# Shaping a minibinder for a helix-turn-helix regulator

A tryptophan, the bulkiest of side chains, sits on a helix in the site studied here, among leucines, a phenylalanine and several charged residues. The target is a helix-turn-helix transcriptional regulator from Flavobacteriaceae, possibly just one domain of it, and the binder has 90 residues. Every structure and binding effect below is computed rather than measured.

Target: MHLIGTKWKPLILFHLLEGAQRSGILQKKIIGISNKMFTQTVRELEKDGLISRKIFPVVPPRVEYKLSTRGKSLEKILRSLDSWGANDCQN

Starting binder: HKSKKEILIDILEEFKELLEKNNKKDKKEFKKKLRKIAKKYYKKNGLSKKIFKALIIFLKLLGSSGFKPSELDEPYIEQIVLLILKVSNQ

Predicted complex (target, then binder):
């Protein structure tokens, strides 16, 4: 089944490489995403185990998203590409 | 001569064409072709190392997501290009 939110997942993940972000701020950074599509996409990424949600015990509640441990392993793999990319350019 | 923005747009348009030709087949061969496209433009146009790194990271995320070529439309490509440039300047 072809999910509507597929194209938004890489944008959300890429933004979260910079660190944890508030839900509203993260959504505003993604131009053209609807509130419904944003909500669906973060739910799917959570289900995929790539991001985690943190709800701060404040009033009103503050919701943040960050890369999970599994999502952070993607970051480590991507960082190793610095030396891989340099080798490709030399050859 | 082309700006860094225009170069990145060209790369993503060529990537879109690759997606249209190579649907559902060999994901490893597909990723290899992606790297060849990015390397071609890096050598030819002198993209900075930071921009190239950000581009490669993004292309690998796209390759794992399984999205359709039709989702890689002009407004989406513009947004990706601006994001790559933003993260490369930090």
């Amino acid at each position: 089944m072809h999910l509507i939110g597929t194209k938004w997942k890489p944008l959300i993940l890429f933004h979260l490489l910079e660190g944890a972000q508030r839900s509203g701020i993260l959504q505003k950074k993604i131009i053209g995403i609807s509130n419904k599509m944003f909500t669906q996409t973060v739910r799917e990424l959570e289900k995929d185990g790539l991001i985690s949600r943190k709800i701060f015990p404040v009033v009103p509640p503050r919701v943040e998203y960050k890369l999970s441990t599994r999502g952070k392993s993607l970051e480590k793999i991507l960082r190793s590409l610095d030396s891989w990319g340099a080798n490709d350019c030399q050859n | 001569h082309k700006s860094k923005k225009e170069i990145l747009i060209d790369i993503l348009e060529e990537f879109k064409e690759l997606l249209e030709k190579n649907n559902k087949k060999d994901k490893k061969e597909f990723k290899k072709k992606l790297r060849k496209i990015a390397k071609k433009y890096y050598k030819k146009n002198g993209l900075s190392k930071k921009i190239f790194k950000a581009l490669i990271i993004f292309l690998k995320l796209l390759g794992s997501s399984g999205f359709k070529p039709s989702e890689l439309d002009e407004p989406y490509i513009e947004q990706i290009v601006l994001l790559i440039l933003k993260v490369s300047n930090q």

Each mutant is built on the current lead, the best design so far, and compared with it. Substitutions are always in the binder.

## F67V

Problem: Is the F67V mutant predicted to bind the target more strongly?

Solution: Yes, it appears to bind more strongly. The loop phenylalanine only grazes target K7, whereas valine rests against it, and binder F58 gains contact with target L11. The compact side chain may let the loop settle better. F67V becomes the current lead.

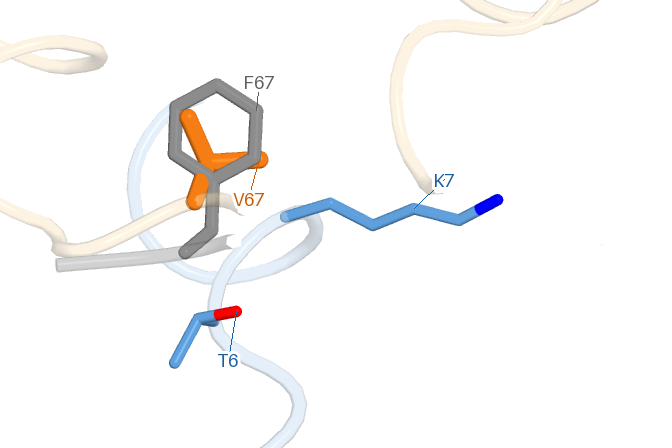
F67V beside target T6 and K7, with the old side chain gray, the new one orange and target residues blue. Dashes in these pictures mark polar contacts in a single prediction; only those that persist from model to model count as bonds in the text.

## E71F

Problem: Does E71F leave the target bound more firmly in the model than the current lead does?

Solution: No, less firmly. This loop glutamate hydrogen-bonds to target T6 and lies against K7. Phenylalanine touches target L3 and K7 but cannot make that bond. The binder also shifts, and its V67 leaves target K7, so the new nonpolar contact apparently fails to cover the losses.

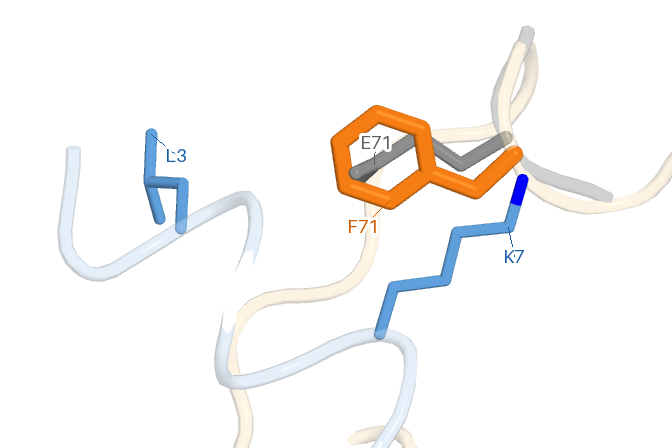
E71F with target L3 and K7, the old binder laid onto the new pose.

## Q79E

Problem: Can you tell whether Q79E improves this binder's predicted affinity?

Solution: No improvement: predicted affinity drops. Binder Q79, on helix 4, touches target I31 and hydrogen-bonds to its backbone. Glutamate has a similar shape, but adds a charge and cannot donate a hydrogen bond, either of which might matter. The mutant cannot be placed reliably, so its contacts are unknown.

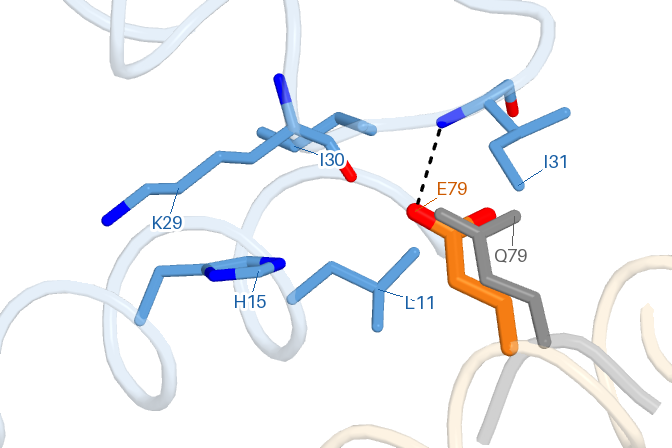
Q79E with target H15, K29, I30 and I31.

## L62A

Problem: If we introduce L62A, does predicted binding go down?

Solution: No, it holds about steady. Leucine on helix 3 leans on target P10, which alanine hardly reaches. The binder shifts, losing contacts from F58 and S65 while helix 4 gains others with target L11, L17 and E18. These may offset each other. The lead is unchanged.

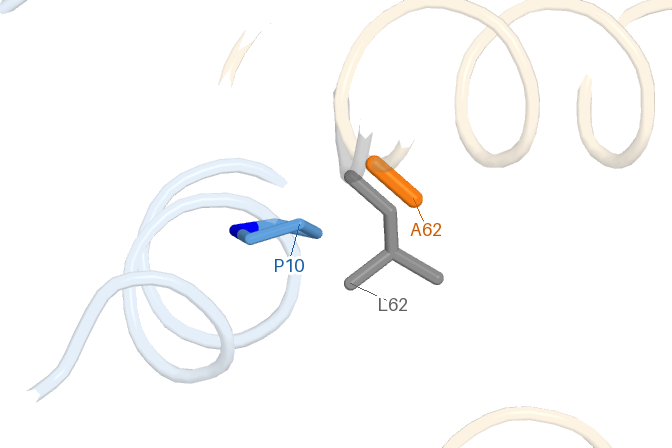
L62A beside target P10.

## L61Q

Problem: Good or bad for predicted binding: L61Q?

Solution: Very bad. Binder L61, on helix 3, nestles among target P10, L13, F14 and L78. With glutamine, no trustworthy arrangement emerges. These nonpolar side chains offer an amide no hydrogen-bond partners, which probably makes burying it costly.

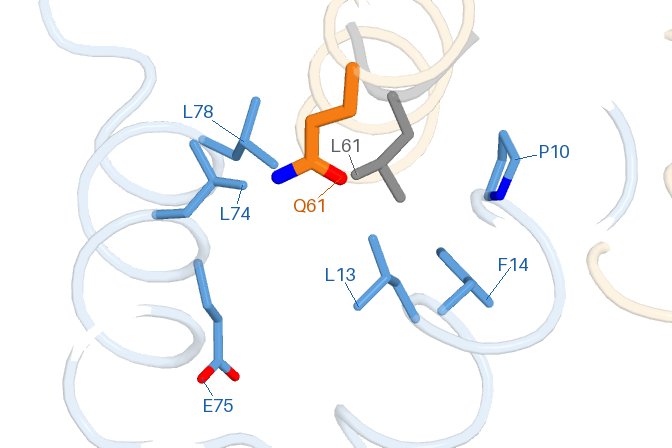
L61Q with target P10, L13, F14 and L78, the mutant laid onto the earlier design's pose.

## L34Y/L61N

Problem: What happens to modelled binding if we go with L34Y/L61N?

Solution: It gets much weaker, and the docking becomes uncertain. In the lead, L34 on helix 2 just brushes target W84, while L61 fills its nonpolar patch. Another amide at 61 fits the previous lesson, but the tyrosine's share cannot be separated.

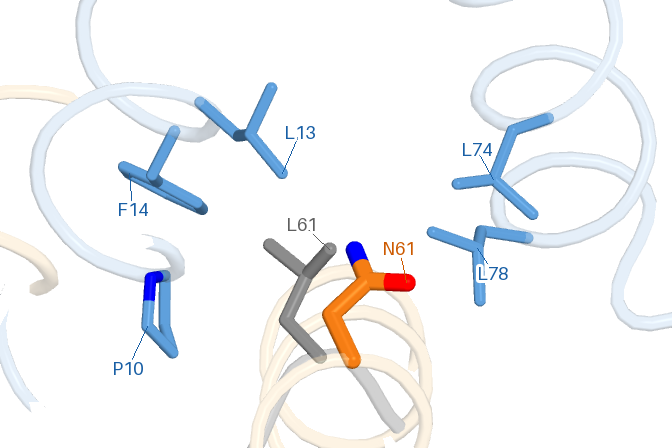
L61N with target P10, L13, F14 and L78, the mutant laid onto the earlier design's pose.

## F58Y

Problem: Is the F58Y mutant predicted to bind more strongly?

Solution: No, it appears to bind more weakly. Phenylalanine on helix 3 meets target P10, L11 and F14. Tyrosine keeps P10 and F14 but loses L11, and new contacts with target T6, K7 and W8 elsewhere do not compensate. The hydroxyl may suit this greasy surface poorly.

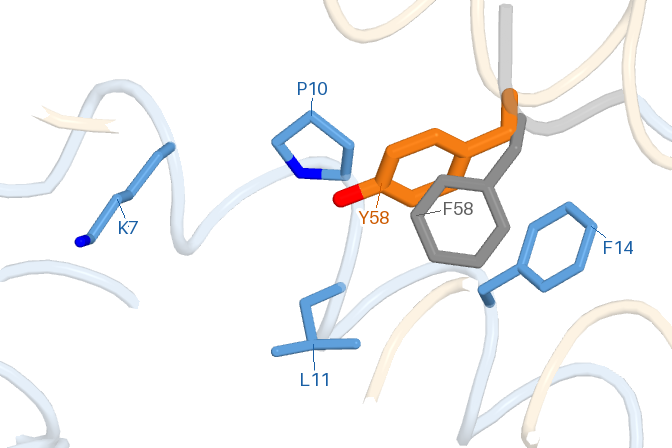
F58Y with target P10, L11 and F14.

## A54K

Problem: I'm curious: is A54K expected to leave the target bound more firmly?

Solution: Yes, more firmly. Alanine on helix 3 scarcely reaches target F14. Lysine lies against that ring and forms a salt bridge with target E18, apparently outweighing the nearby positive charge of target R79. Among other gains, binder D73 pairs with target K7 and binder I84 meets target F14. A54K joins F67V in the lead.

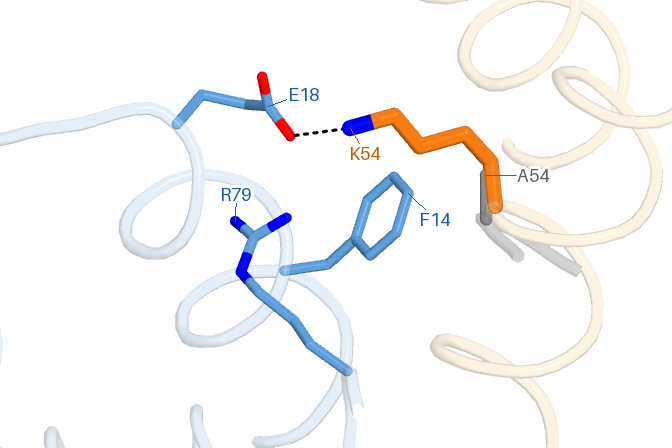
A54K with target F14, E18 and R79.

## F58M/L83I

Problem: Could you tell me whether F58M/L83I improves predicted affinity?

Solution: Yes, predicted affinity improves. Methionine at 58 gives up target P10 but, unlike tyrosine, keeps L11 along with F14. Isoleucine on helix 4 touches target F14 and H15, as leucine does. Some contacts disappear, including binder D73's salt bridge, so the contacts do not explain the gain, and neither substitution can be credited alone. Both enter the lead.

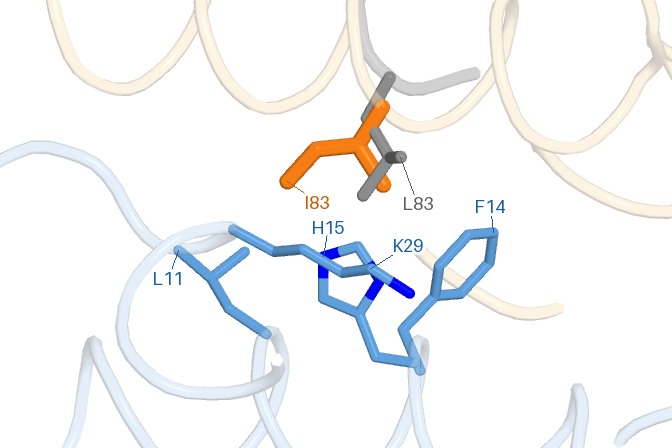
L83I with target L11, F14 and H15.

## I57T/V87A

Problem: So if I introduce I57T/V87A, does computed binding go down?

Solution: Yes, it drops sharply, with no dependable model of the complex. Binder I57 on helix 3 covers target F14, L78 and R79, while binder V87 on helix 4 meets target F14 and E18. Both substitutions remove nonpolar bulk around F14, a plausible cause, though either could dominate.

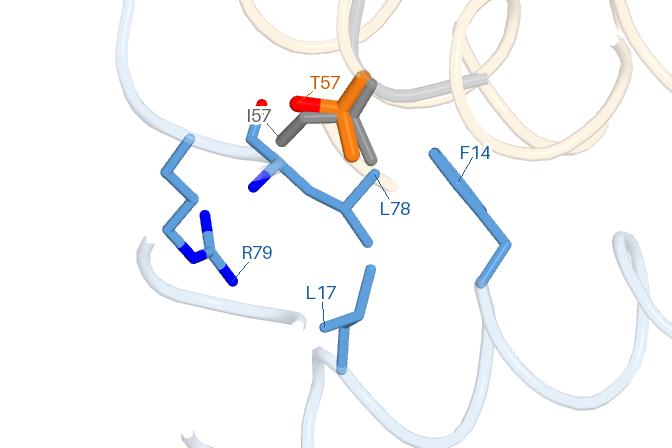
I57T with target F14, L78 and R79, the mutant laid onto the earlier design's pose.

## G66N/Q79L

Problem: Good or bad for expected binding: G66N/Q79L?

Solution: Decidedly bad. The loop glycine skims target T6, whereas asparagine finds no lasting partner. Leucine at 79 cannot make glutamine's hydrogen bond to target I31, and the binder docks differently, putting it against target P10, L13 and L74. Losing that bond may contribute, as with Q79E, but so may losing glycine's flexibility.

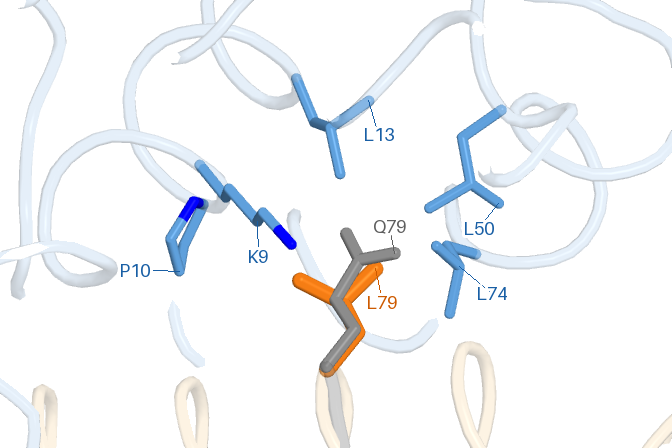
Q79L with target P10, L13 and L74's neighborhood residue L50, the old binder laid onto the new pose.

## L62H

Problem: What happens to predicted binding with L62H?

Solution: Nothing really; it is roughly unchanged. Histidine rests on target P10 just as leucine does. Together with L62A, this suggests a tolerant position. The lead keeps leucine.

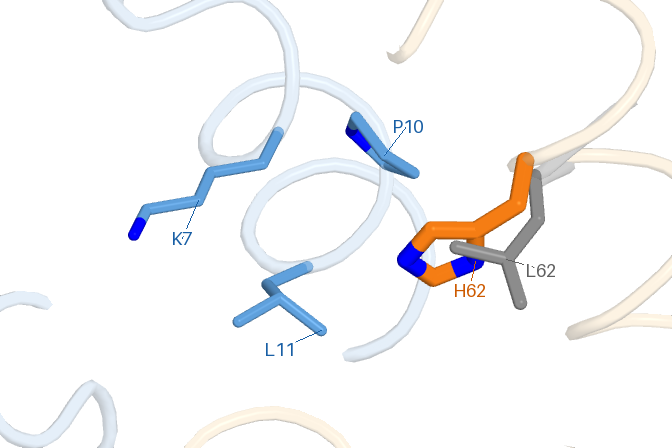
L62H with target K7, P10 and L11.

## S65M

Problem: Is the S65M mutant predicted to bind more strongly?

Solution: No, it appears comparable. Serine on helix 3 touches target P10, and methionine extends to K9 and L13 as well. The wider reach brings no evident reward, for reasons the contacts do not reveal. Serine stays.

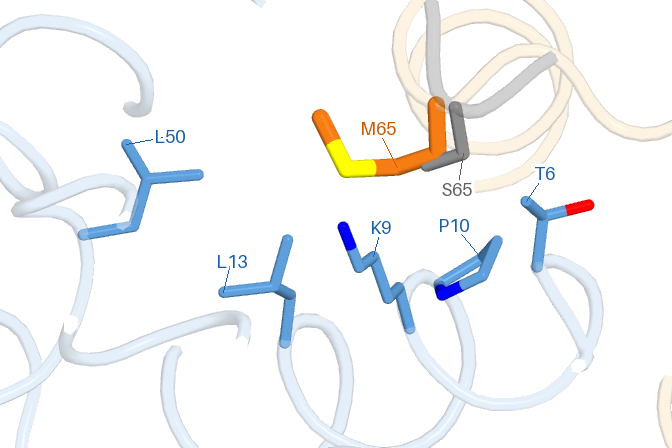
S65M with target K9, P10 and L13.

## K39Y

Problem: I'd appreciate your insight: does K39Y leave the target bound more firmly in the prediction?

Solution: No, far less firmly, and the binder's position becomes unclear. K39 on helix 2 forms a salt bridge with target D88. Neutral tyrosine cannot replace that pairing, and its ring may also be hard to accommodate.

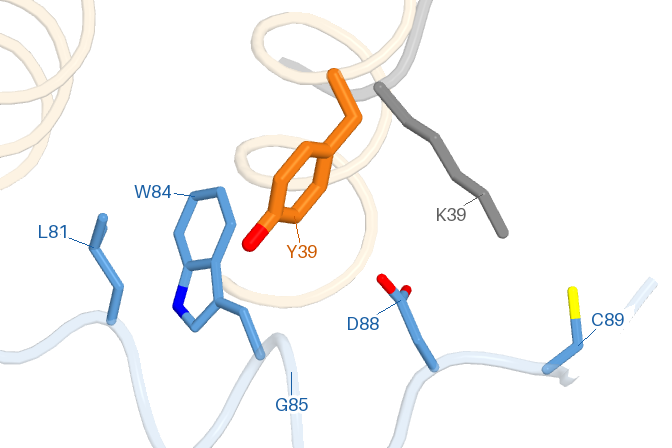
K39Y with target W84 and D88, the mutant laid onto the earlier design's pose.

## Y76A

Problem: Would you say that Y76A improves modelled affinity?

Solution: No, modelled affinity drops steeply. Y76 on helix 4 hydrogen-bonds to the backbone of target K7 and lies against K7 and L11. Alanine has neither the hydroxyl nor the ring, which likely explains why no convincing placement is found.

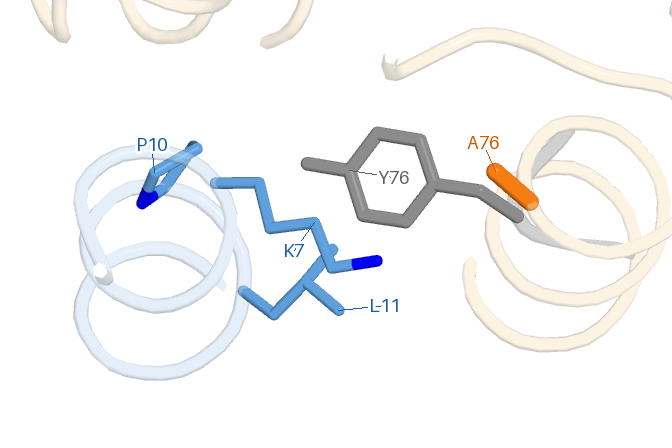
Y76A with target K7, P10 and L11, the mutant laid onto the earlier design's pose.

## K60E/E71F

Problem: If we introduce K60E/E71F, does predicted binding go down?

Solution: Yes, it drops a long way, leaving the geometry in doubt. K60 on helix 3 hydrogen-bonds to the backbone of target I77 and S80 and lies along L78 and W84. Glutamate cannot donate such bonds. However, E71F, which replaces a residue touching target K7, is unfavorable alone in an earlier lead, so K60E cannot take all the blame.

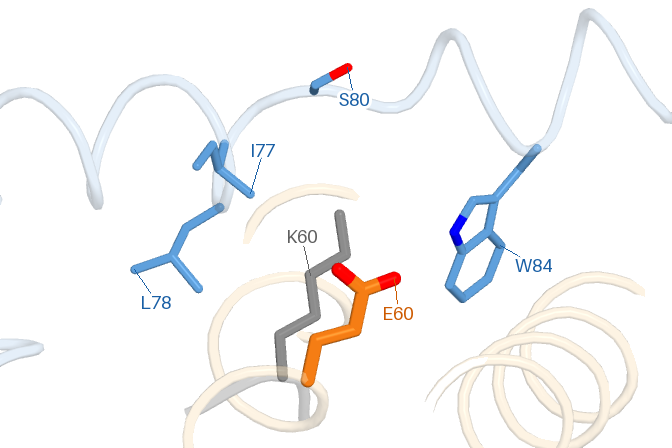
K60E with target I77, L78, S80 and W84, the mutant laid onto the earlier design's pose.

## R35Q

Problem: Good or bad for computed binding: R35Q?

Solution: Neither good nor bad. Arginine and glutamine on helix 2 both lie against target W84, suggesting that this contact does not need a charge. The lead keeps arginine.

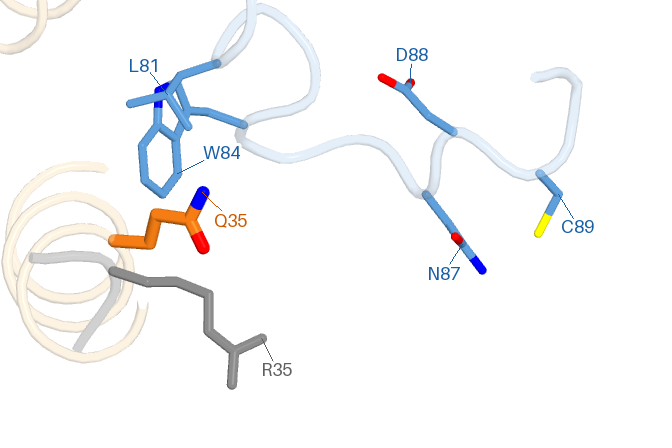
R35Q with target W84 and D88.

## E13R/N22I

Problem: What is expected to happen to binding if we go with E13R/N22I?

Solution: It stays roughly the same. Neither binder position 13, on helix 1, nor 22, in a loop, keeps contact with the target before or after, so little effect is unsurprising. The lead stands.

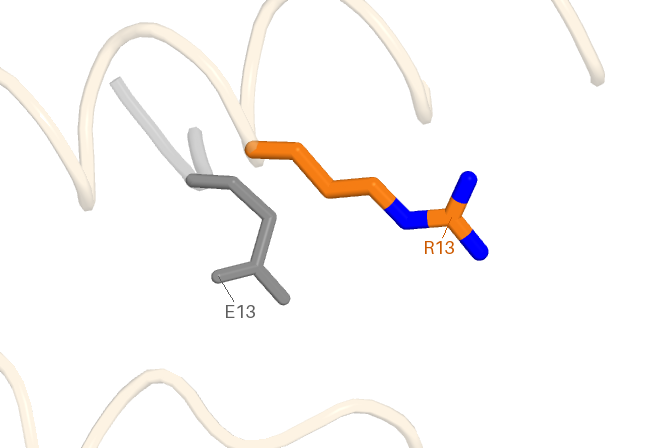
E13R, with no target residue close enough to be drawn.

## The resulting design

The best design carries A54K/F58M/F67V/L83I. It is predicted to bind far better than the starting binder, and its interface is modelled with confidence.

Final binder: HKSKKEILIDILEEFKELLEKNNKKDKKEFKKKLRKIAKKYYKKNGLSKKIFKKLIIMLKLLGSSGVKPSELDEPYIEQIVLIILKVSNQ

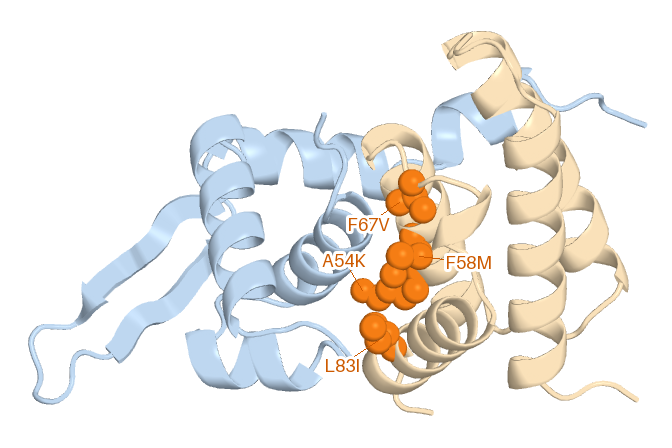
The whole final complex, target pale blue and binder pale orange, with side chains that differ from the start as orange spheres.

## What this target wants

The predictions favor nonpolar cover around target F14, supplied by binder I57, M58, L61, I83 and V87. Leucine at 61 has the clearest individual support; the others are judged mainly from paired substitutions.

Around this core, they favor specific polar partners: lysine at binder 54 for target E18, lysine at 39 for target D88, tyrosine at 76 for the backbone of target K7, and glutamine at 79 for that of target I31. Lysine at 60 probably belongs here too. The binder's loop does better with valine than phenylalanine at 67, and with glutamate than phenylalanine at 71.

Binder positions 35, 62 and 65 tolerate the substitutions tried. The predictions argue against amides at 61, tyrosine at 58, trimming 57 and 87 together, and giving up a hydrogen bond or salt bridge for extra nonpolar bulk.